The binder, an antibody Fv, covers a helix and the neighbouring strands and loops of a bacterial HicB family antitoxin from a type II toxin-antitoxin system. This surface mixes aspartates and glutamates with threonines and small nonpolar side chains. Nothing here is measured in a lab: every structure and outcome is computed.

Target: MLYRIPLVFTPQPEGGYTVTSPVLPELITEGDTLEEANANVRDALDAVLELYAEQRRPLPAGIAVPAQGEVVWSDSLVPCR

Starting design: VH: QVQLVQSGAEVKKPGSSVKVSCKASGGTFSYHPISWVRQAPGQGLEWMGWIVPSYGETNYAQKFQGRVIITADESSNTAYMELNSLKSEDTAVYYCAKKVLDYTASSGGVITPMEVIWGQGTMVTVSS VL: DIVLTQTPLSLPVSLGDQASISCRSSQSMPDSLGNSQLHWYLQKPGQSPKLLIYKASNRASGVPDRFSGSGSGTDFTLKISRVEAEDLGVYFCSQKQPGSRYTFGAGTKLELK

Predicted complex (target, then binder):
Amino acid sequence: MLYRIPLVFTPQPEGGYTVTSPVLPELITEGDTLEEANANVRDALDAVLELYAEQRRPLPAGIAVPAQGEVVWSDSLVPCR
Amino acid sequence: QVQLVQSGAEVKKPGSSVKVSCKASGGTFSYHPISWVRQAPGQGLEWMGWIVPSYGETNYAQKFQGRVIITADESSNTAYMELNSLKSEDTAVYYCAKKVLDYTASSGGVITPMEVIWGQGTMVTVSS
Amino acid sequence: DIVLTQTPLSLPVSLGDQASISCRSSQSMPDSLGNSQLHWYLQKPGQSPKLLIYKASNRASGVPDRFSGSGSGTDFTLKISRVEAEDLGVYFCSQKQPGSRYTFGAGTKLELK
């Protein structure tokens, strides 16, 4: 099963980003750079999945990518170098 | 568990340079900043700068701009701080520090603790 | 930079006393949850700083419940309900906003009368 989790990266005045998700209110993290923020999202997501499992809560239904073999669109943020 | 181990104490003459190492173990190294902070005897903590190892991106405190060079070696998970043109005022304990975002999946949801892991410190004495 | 101002700089106490230390920041510091990225450390002689309180009010693992932090915006307080001998040392507030450098208060020395 594949899930598409929307993310909100909010630039901070001193640099870096905070990251949240409109579908996973518990997913909250940050980074001093875009790359650190992206790496920390992975760790935060693992913790949120553990929380849902501990509480025996289903993940939000609207984020599942149901059909095998269908095209999945994804976006990536990259720095201009 | 993240650990930071620094090189040993050094005694230096004014005008010379010192290079302190900080080896990280546990957790990821490449894209997480490592900061250098010093503390002169009987004084508070003073931030010197940081490096992001993967890109070599550095940010130095204005006071040390031009005298400090912070580098990192991803192959050995080691950061280095070099301070040039040493003066007696540079006598201090030098620490490396790394922010650890340890996500706690417990009561009240996921909490993003802001634990800073410190190296054990490296005493640098500058004496004439 | 966010300047942190601690008061008092020296706090003489007797064992069993309540102690209170103030930290005031030059800017308001909420994180994305509205929590302040204001932290408290204890440093004993010859040791690196140890985290006591993170995000203004959360006790770090293994920290006794006699330590509490409070405050928001620009005004923050660390309290010790009953001082024990192991609590003596220098207390620092610090901040680390995303993208910022660390900044530190000047420290408060908790010492016996």

H: and L: mark the binder's heavy and light chains, each numbered sequentially. Residues without a prefix belong to the target. The incumbent is the best design so far.

## Trial 1

I'm tempted to drop L:p.Met29Gln + L:p.Tyr102Arg. Would that mean missing a better binder?

Prediction: Yes, this pair binds better and is carried forward. In CDR-L1, L:Gln29 rests against Glu14, where methionine had no lasting contact, and a polar amide plausibly suits that acidic loop. Neither residue at L:102 holds a steady contact, but the changes' contributions cannot be separated.

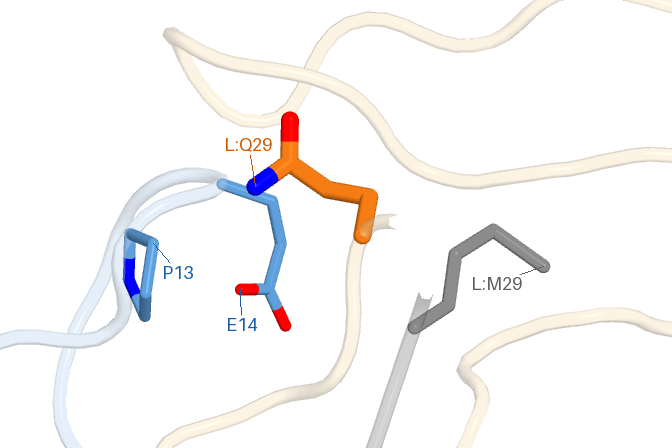
L:p.Met29Gln near Pro13 and Glu14, with the old side chain gray, the new one orange and target residues blue. Here and below, any dashes link polar atoms that lie close in one sampled model; a bond that most other predictions lack is treated as absent in the text.

## Trial 2

True or false: H:p.Tyr31Asn + L:p.Ser32Asn would cost the binder some binding.

Prediction: False; binding is retained, and the incumbent stays. H:Asn31 gives up Ala39 but keeps the hydrogen bond to Glu36, which needs only backbone atoms. L:Asn32 hydrogen-bonds to Thr18, as serine did.

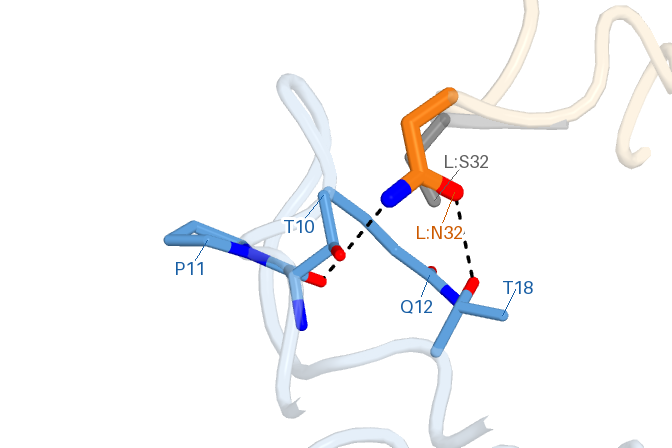
L:p.Ser32Asn with Thr10, Gln12 and Thr18.

## Trial 3

What's the verdict on H:p.Tyr103His + L:p.Pro98Arg?

Prediction: Favourable; binding improves, and both changes are kept. In CDR-H3, H:His103 preserves tyrosine's hydrogen bond to Thr29, adds hydrogen bonding to Asp43 and packs against Asn40. Its compact ring, with nitrogens that can donate or accept, may fit better between strand and helix. L:Arg98 only grazes Pro13 and Glu14.

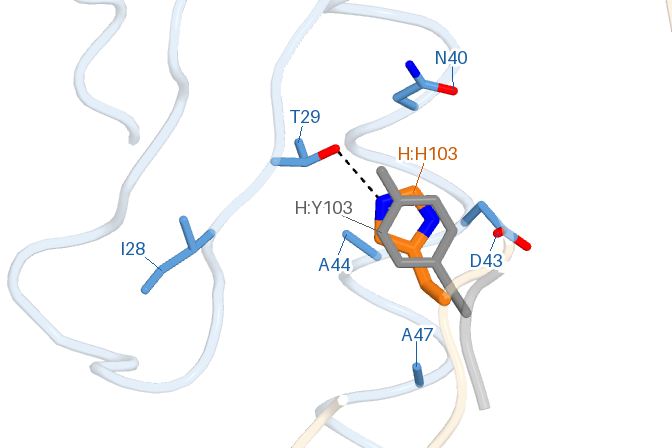
H:p.Tyr103His among Thr29, Asn40, Asp43 and Ala44.

## Trial 4

Consider H:p.Asp102Lys + H:p.Ile111Ser + L:p.Gln97Asn. Does it raise, lower or preserve binding?

Prediction: Preserves it, leaving the incumbent in place. H:Lys102 removes a negative charge beside Asp43 but scarcely reaches that residue. H:111 has no stable contact either way, and L:97 remains at the fringe of Glu14.

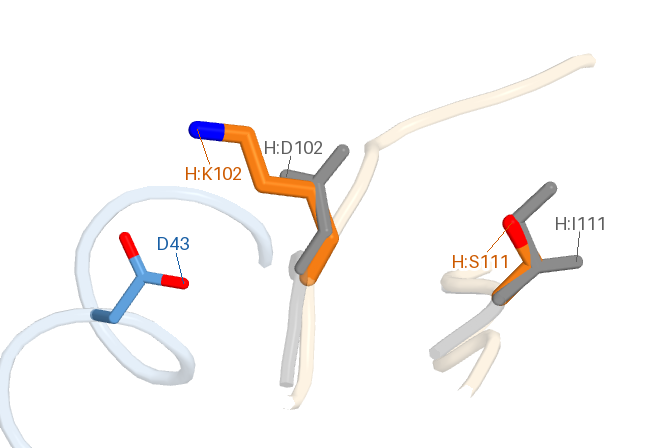
H:p.Asp102Lys and H:p.Ile111Ser, with Asp43.

## Trial 5

Is H:p.Ser106Asn + L:p.Arg98Lys an improvement over the incumbent?

Prediction: No, it's on par and is set aside. Both conservative swaps sit at the rim, where H:106 brushes Leu51 and L:98 brushes Pro13 and Glu14, before and after.

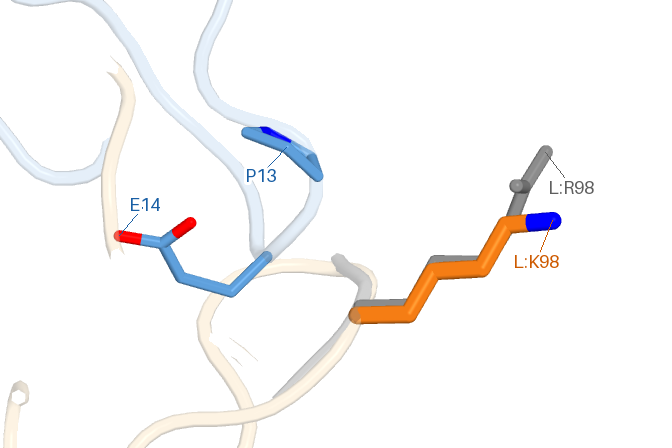
L:p.Arg98Lys beside Pro13 and Glu14.

## Trial 6

Would leaving out H:p.Tyr31Asp + H:p.Tyr55Asp + L:p.Ser100Gly mean overlooking a better binder?

Prediction: No, drop it; binding declines. H:Asp31 gains a salt bridge to Arg42 but loses the backbone bond to Glu36. H:Asp55 abandons tyrosine's packing on Glu35, Pro79 and Arg81. L:Gly100, lacking a hydroxyl, loses serine's hydrogen bond to the Asp32 backbone. Any of these losses could matter.

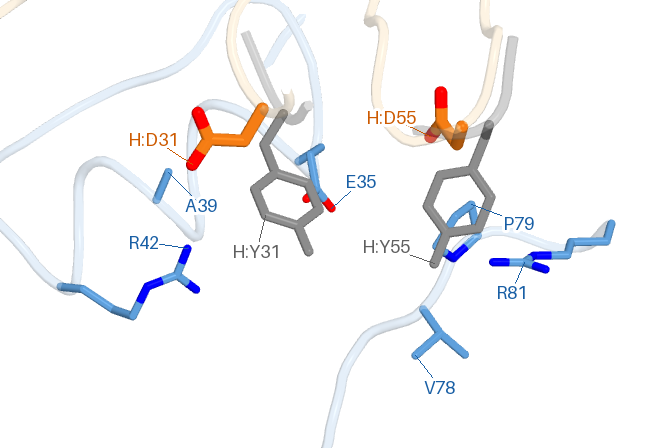
H:p.Tyr31Asp and H:p.Tyr55Asp near Glu35, Arg42, Pro79 and Arg81.

## Trial 7

True or false: H:p.Tyr55Asp + H:p.Asp102Lys + L:p.Gln97Asn would weaken binding.

Prediction: False; it gains binding and becomes the incumbent. The latter two changes behave as in trial 4, while H:Asp55 trades tyrosine's packing for a like charge near Glu35. These local contacts don't explain the gain, though elsewhere H:Tyr31 now meets Ala39 and H:His32 hydrogen-bonds to Glu36.

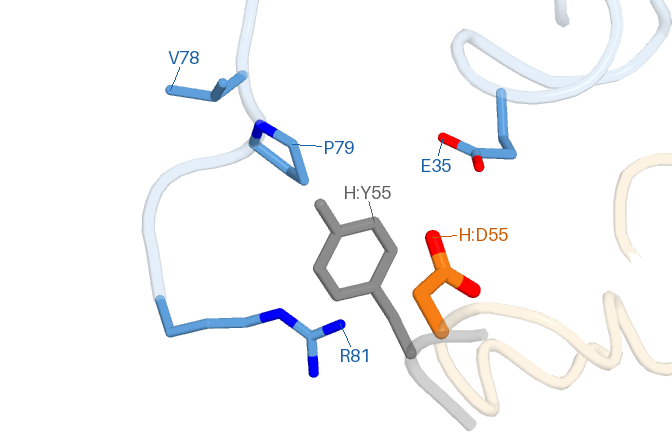
H:p.Tyr55Asp with Glu35, Pro79 and Arg81.

## Trial 8

How should we judge H:p.His32Asn + H:p.Pro113Asn?

Prediction: Favourable, with stronger binding, so both are carried forward. H:Asn32 keeps the hydrogen bond to Glu36 with less bulk, and H:113 still has no steady target contact. H:Lys102 now forms a salt bridge with Asp43 and H:Leu101 packs on Asn40, suggesting that CDR-H3 settles differently.

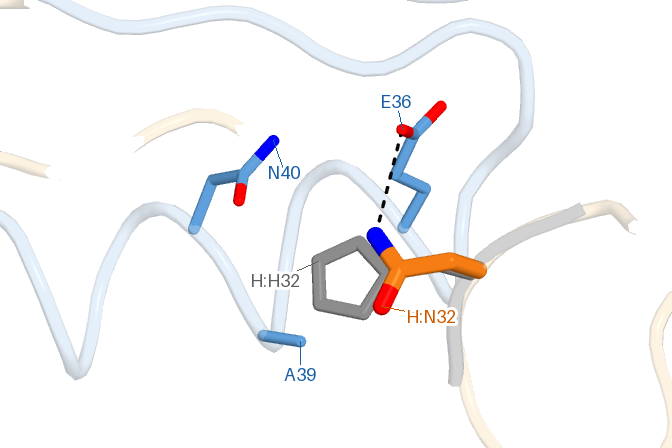
H:p.His32Asn beside Glu36, Ala39 and Asn40.

## Trial 9

Does H:p.Leu101Arg + L:p.Asn97Pro raise, lower or preserve binding?

Prediction: Lowers it sharply, so the incumbent stands. H:Arg101 keeps leucine's packing and adds salt bridges to Glu30 and Glu36, but H:Asn32 and H:Lys99 both lose their bonds to Glu36. Arginine may be displacing established partners. Alternatively, the rigid L:Pro97, still hardly touching Glu14, may strain CDR-L3.

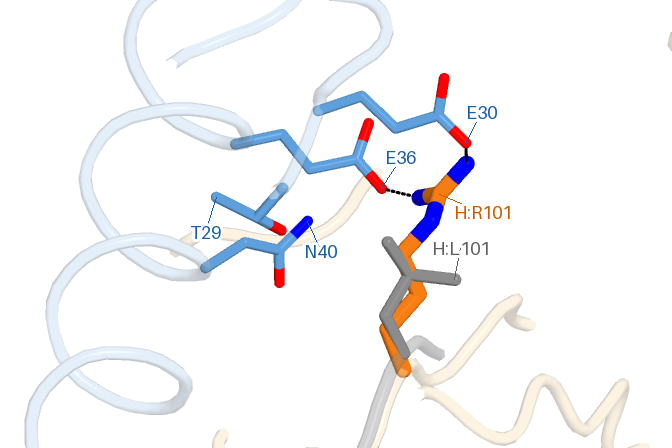
H:p.Leu101Arg among Glu30, Glu36 and Asn40.

## Trial 10

Does H:p.Asp55Glu + L:p.Ser32Asp improve on the incumbent?

Prediction: No, it binds comparably and is not adopted. The longer H:Glu55 packs against Glu35 but still brings a like charge. L:Asp32 maintains serine's hydrogen bonds to Gln12 and Thr18, neutral partners that can donate to a carboxylate.

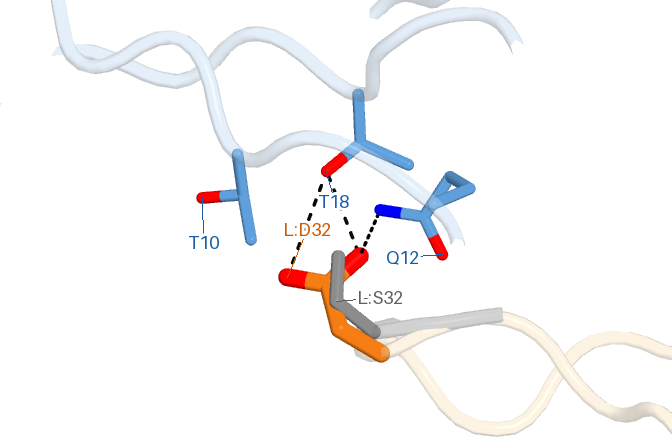
L:p.Ser32Asp with Thr10, Gln12 and Thr18.

## Trial 11

Suppose I drop H:p.His103Tyr + L:p.Ser100Gly. Am I missing a better binder?

Prediction: No, drop it; binding falls steeply. H:Tyr103 still bonds to Thr29 but loses histidine's hydrogen bonding to Asp43, and the H:Lys102 salt bridge goes too. L:Gly100 again lets go of Asp32. Weakening both sites together may explain the size of the fall.

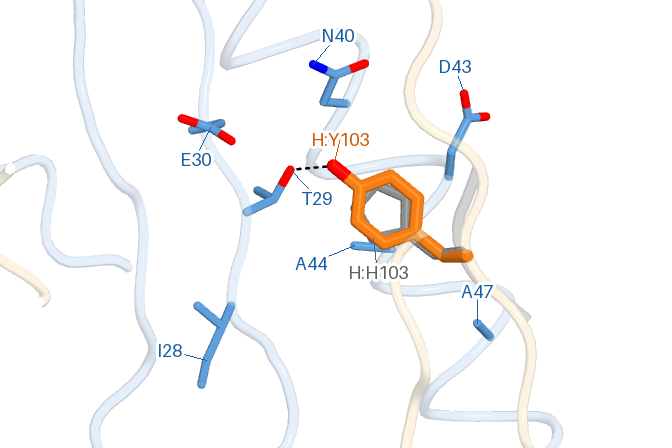
H:p.His103Tyr near Thr29, Asn40 and Asp43.

## Trial 12

True or false: H:p.Val52Tyr + L:p.Lys96Arg would cost binding.

Prediction: True, much is lost, and the pair is discarded. H:Val52 packed on Thr33 and Glu35, while L:Lys96 bonded to Asp32 and the Gly15 backbone. The variant adopts another pose, with H:Tyr52 by Gln55 and Arg56, and L:Arg96 pairing with Glu50 and Glu54. One or both larger side chains may not fit the original site.

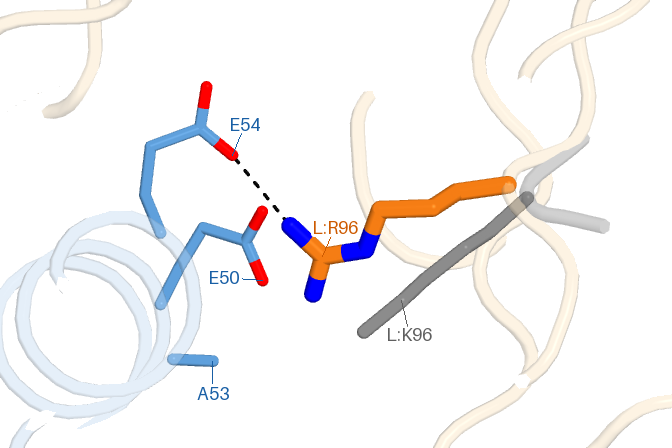
L:p.Lys96Arg with Glu50 and Glu54, the old binder laid onto the new pose.

## Trial 13

What's the verdict on H:p.Asp55His + L:p.Asp31Asn?

Prediction: Neutral; binding is essentially unchanged, and the incumbent remains. H:His55 replaces a like charge with a hydrogen bond to Glu35. L:Asn31 removes the like charge near Glu30 while staying against Thr18. Those repulsions apparently cost little.

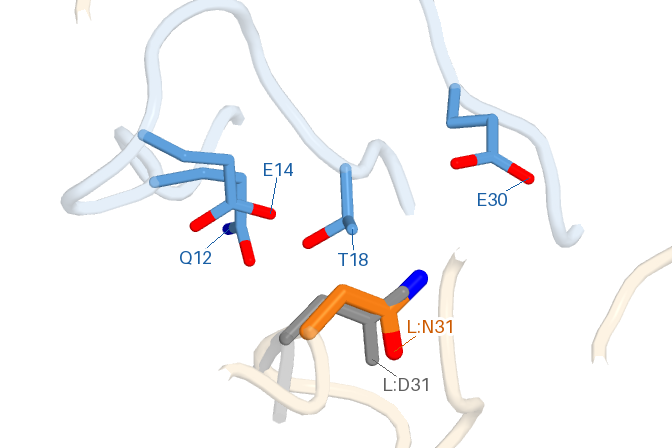
L:p.Asp31Asn near Thr18 and Glu30.

## Trial 14

Consider H:p.Asn32Tyr + H:p.His103Tyr. Does binding rise, fall or hold?

Prediction: It falls, and neither change is kept. H:Tyr32 lies against Glu36 and Ala39 without asparagine's hydrogen bond. As in trial 11, the bonds from H:103 and H:Lys102 to Asp43 disappear. The repetition supports histidine, although this change is never tested alone.

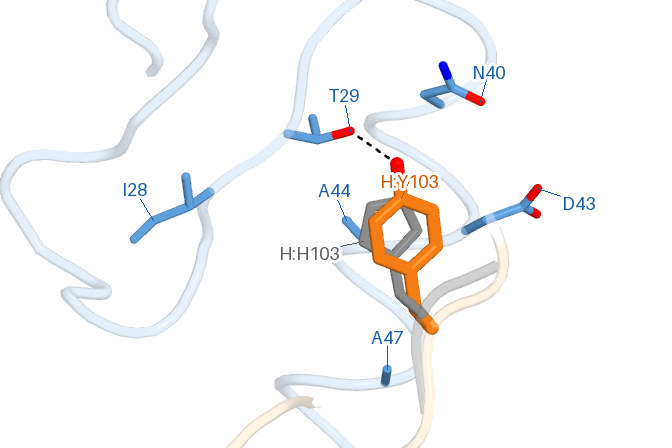
H:p.His103Tyr with Thr29, Asp43 and Ala44.

## Trial 15

Is H:p.Ala105Ser + L:p.Lys96Gly + L:p.Ser100Arg an improvement over the incumbent?

Prediction: No, it's a step backward and is rejected. H:Ser105 adds a hydrogen bond to Glu54, but L:Gly96 forfeits lysine's contacts, including the Asp32 salt bridge. L:Arg100 merely leans on Glu14, without serine's bonds to Glu14 and Asp32. The CDR-L3 losses probably outweigh the new bond.

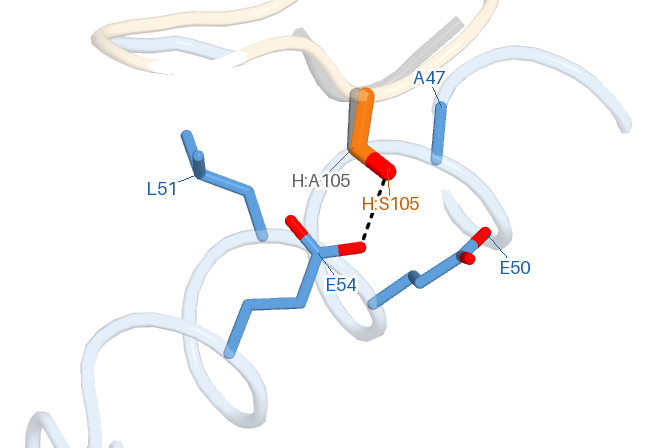
H:p.Ala105Ser beside Glu50, Leu51 and Glu54.

## Trial 16

I'm tempted to skip H:p.Ser54Gly + L:p.Gln29Glu. Would I miss a better binder?

Prediction: No, it binds about the same, and the incumbent holds. H:Gly54 loses only a glancing contact with Glu35. L:Glu29 still packs on Glu14 despite their like charges, suggesting that this position does not depend on an amide.

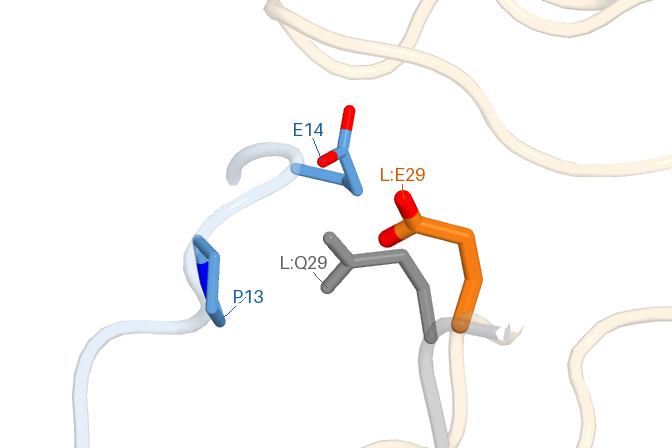
L:p.Gln29Glu beside Pro13 and Glu14.

## What the target wants

The best design is the one from trial 8, combining the changes of trials 1, 3, 7 and 8. Its interface is confidently modelled, and it is predicted to bind far better than the start.

Final design: VH: QVQLVQSGAEVKKPGSSVKVSCKASGGTFSYNPISWVRQAPGQGLEWMGWIVPSDGETNYAQKFQGRVIITADESSNTAYMELNSLKSEDTAVYYCAKKVLKHTASSGGVITNMEVIWGQGTMVTVSS VL: DIVLTQTPLSLPVSLGDQASISCRSSQSQPDSLGNSQLHWYLQKPGQSPKLLIYKASNRASGVPDRFSGSGSGTDFTLKISRVEAEDLGVYFCSQKNRGSRRTFGAGTKLELK

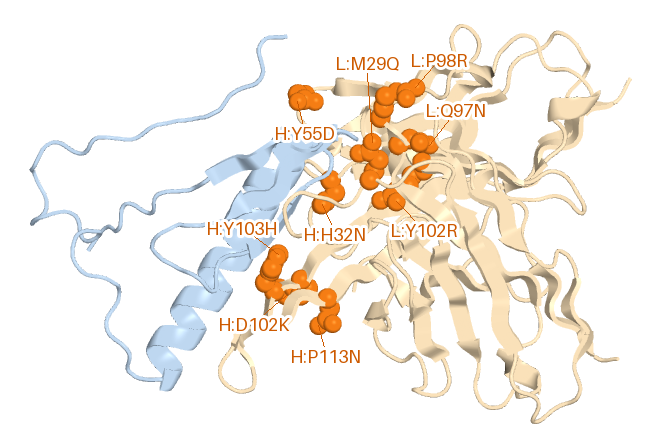
The final complex, target pale blue and binder pale orange, with side chains that differ from the start as orange spheres.

Since changes always come in groups, individual preferences are inferences. On the helix, the predictions favor histidine at H:103, linking Thr29 and Asp43, with H:Lys102 alongside. They also favor a compact hydrogen-bond donor at H:32 and lysine at H:99, both facing Glu36. Nonpolar H:Val52, H:Leu101 and H:Val110 supply packing.

At the Glu14, Gly15 and Asp32 loops, they favor lysine at L:96 and a small hydroxyl side chain at L:100. Several polar residues, even acidic ones, are tolerated at H:55, L:29 and L:32.

The predictions argue against returning tyrosine to H:103, stripping away the bonds to Asp32, or enlarging H:52 and L:96 together. Although the surface is acidic, they give no support to adding positive charge at the expense of existing bonds.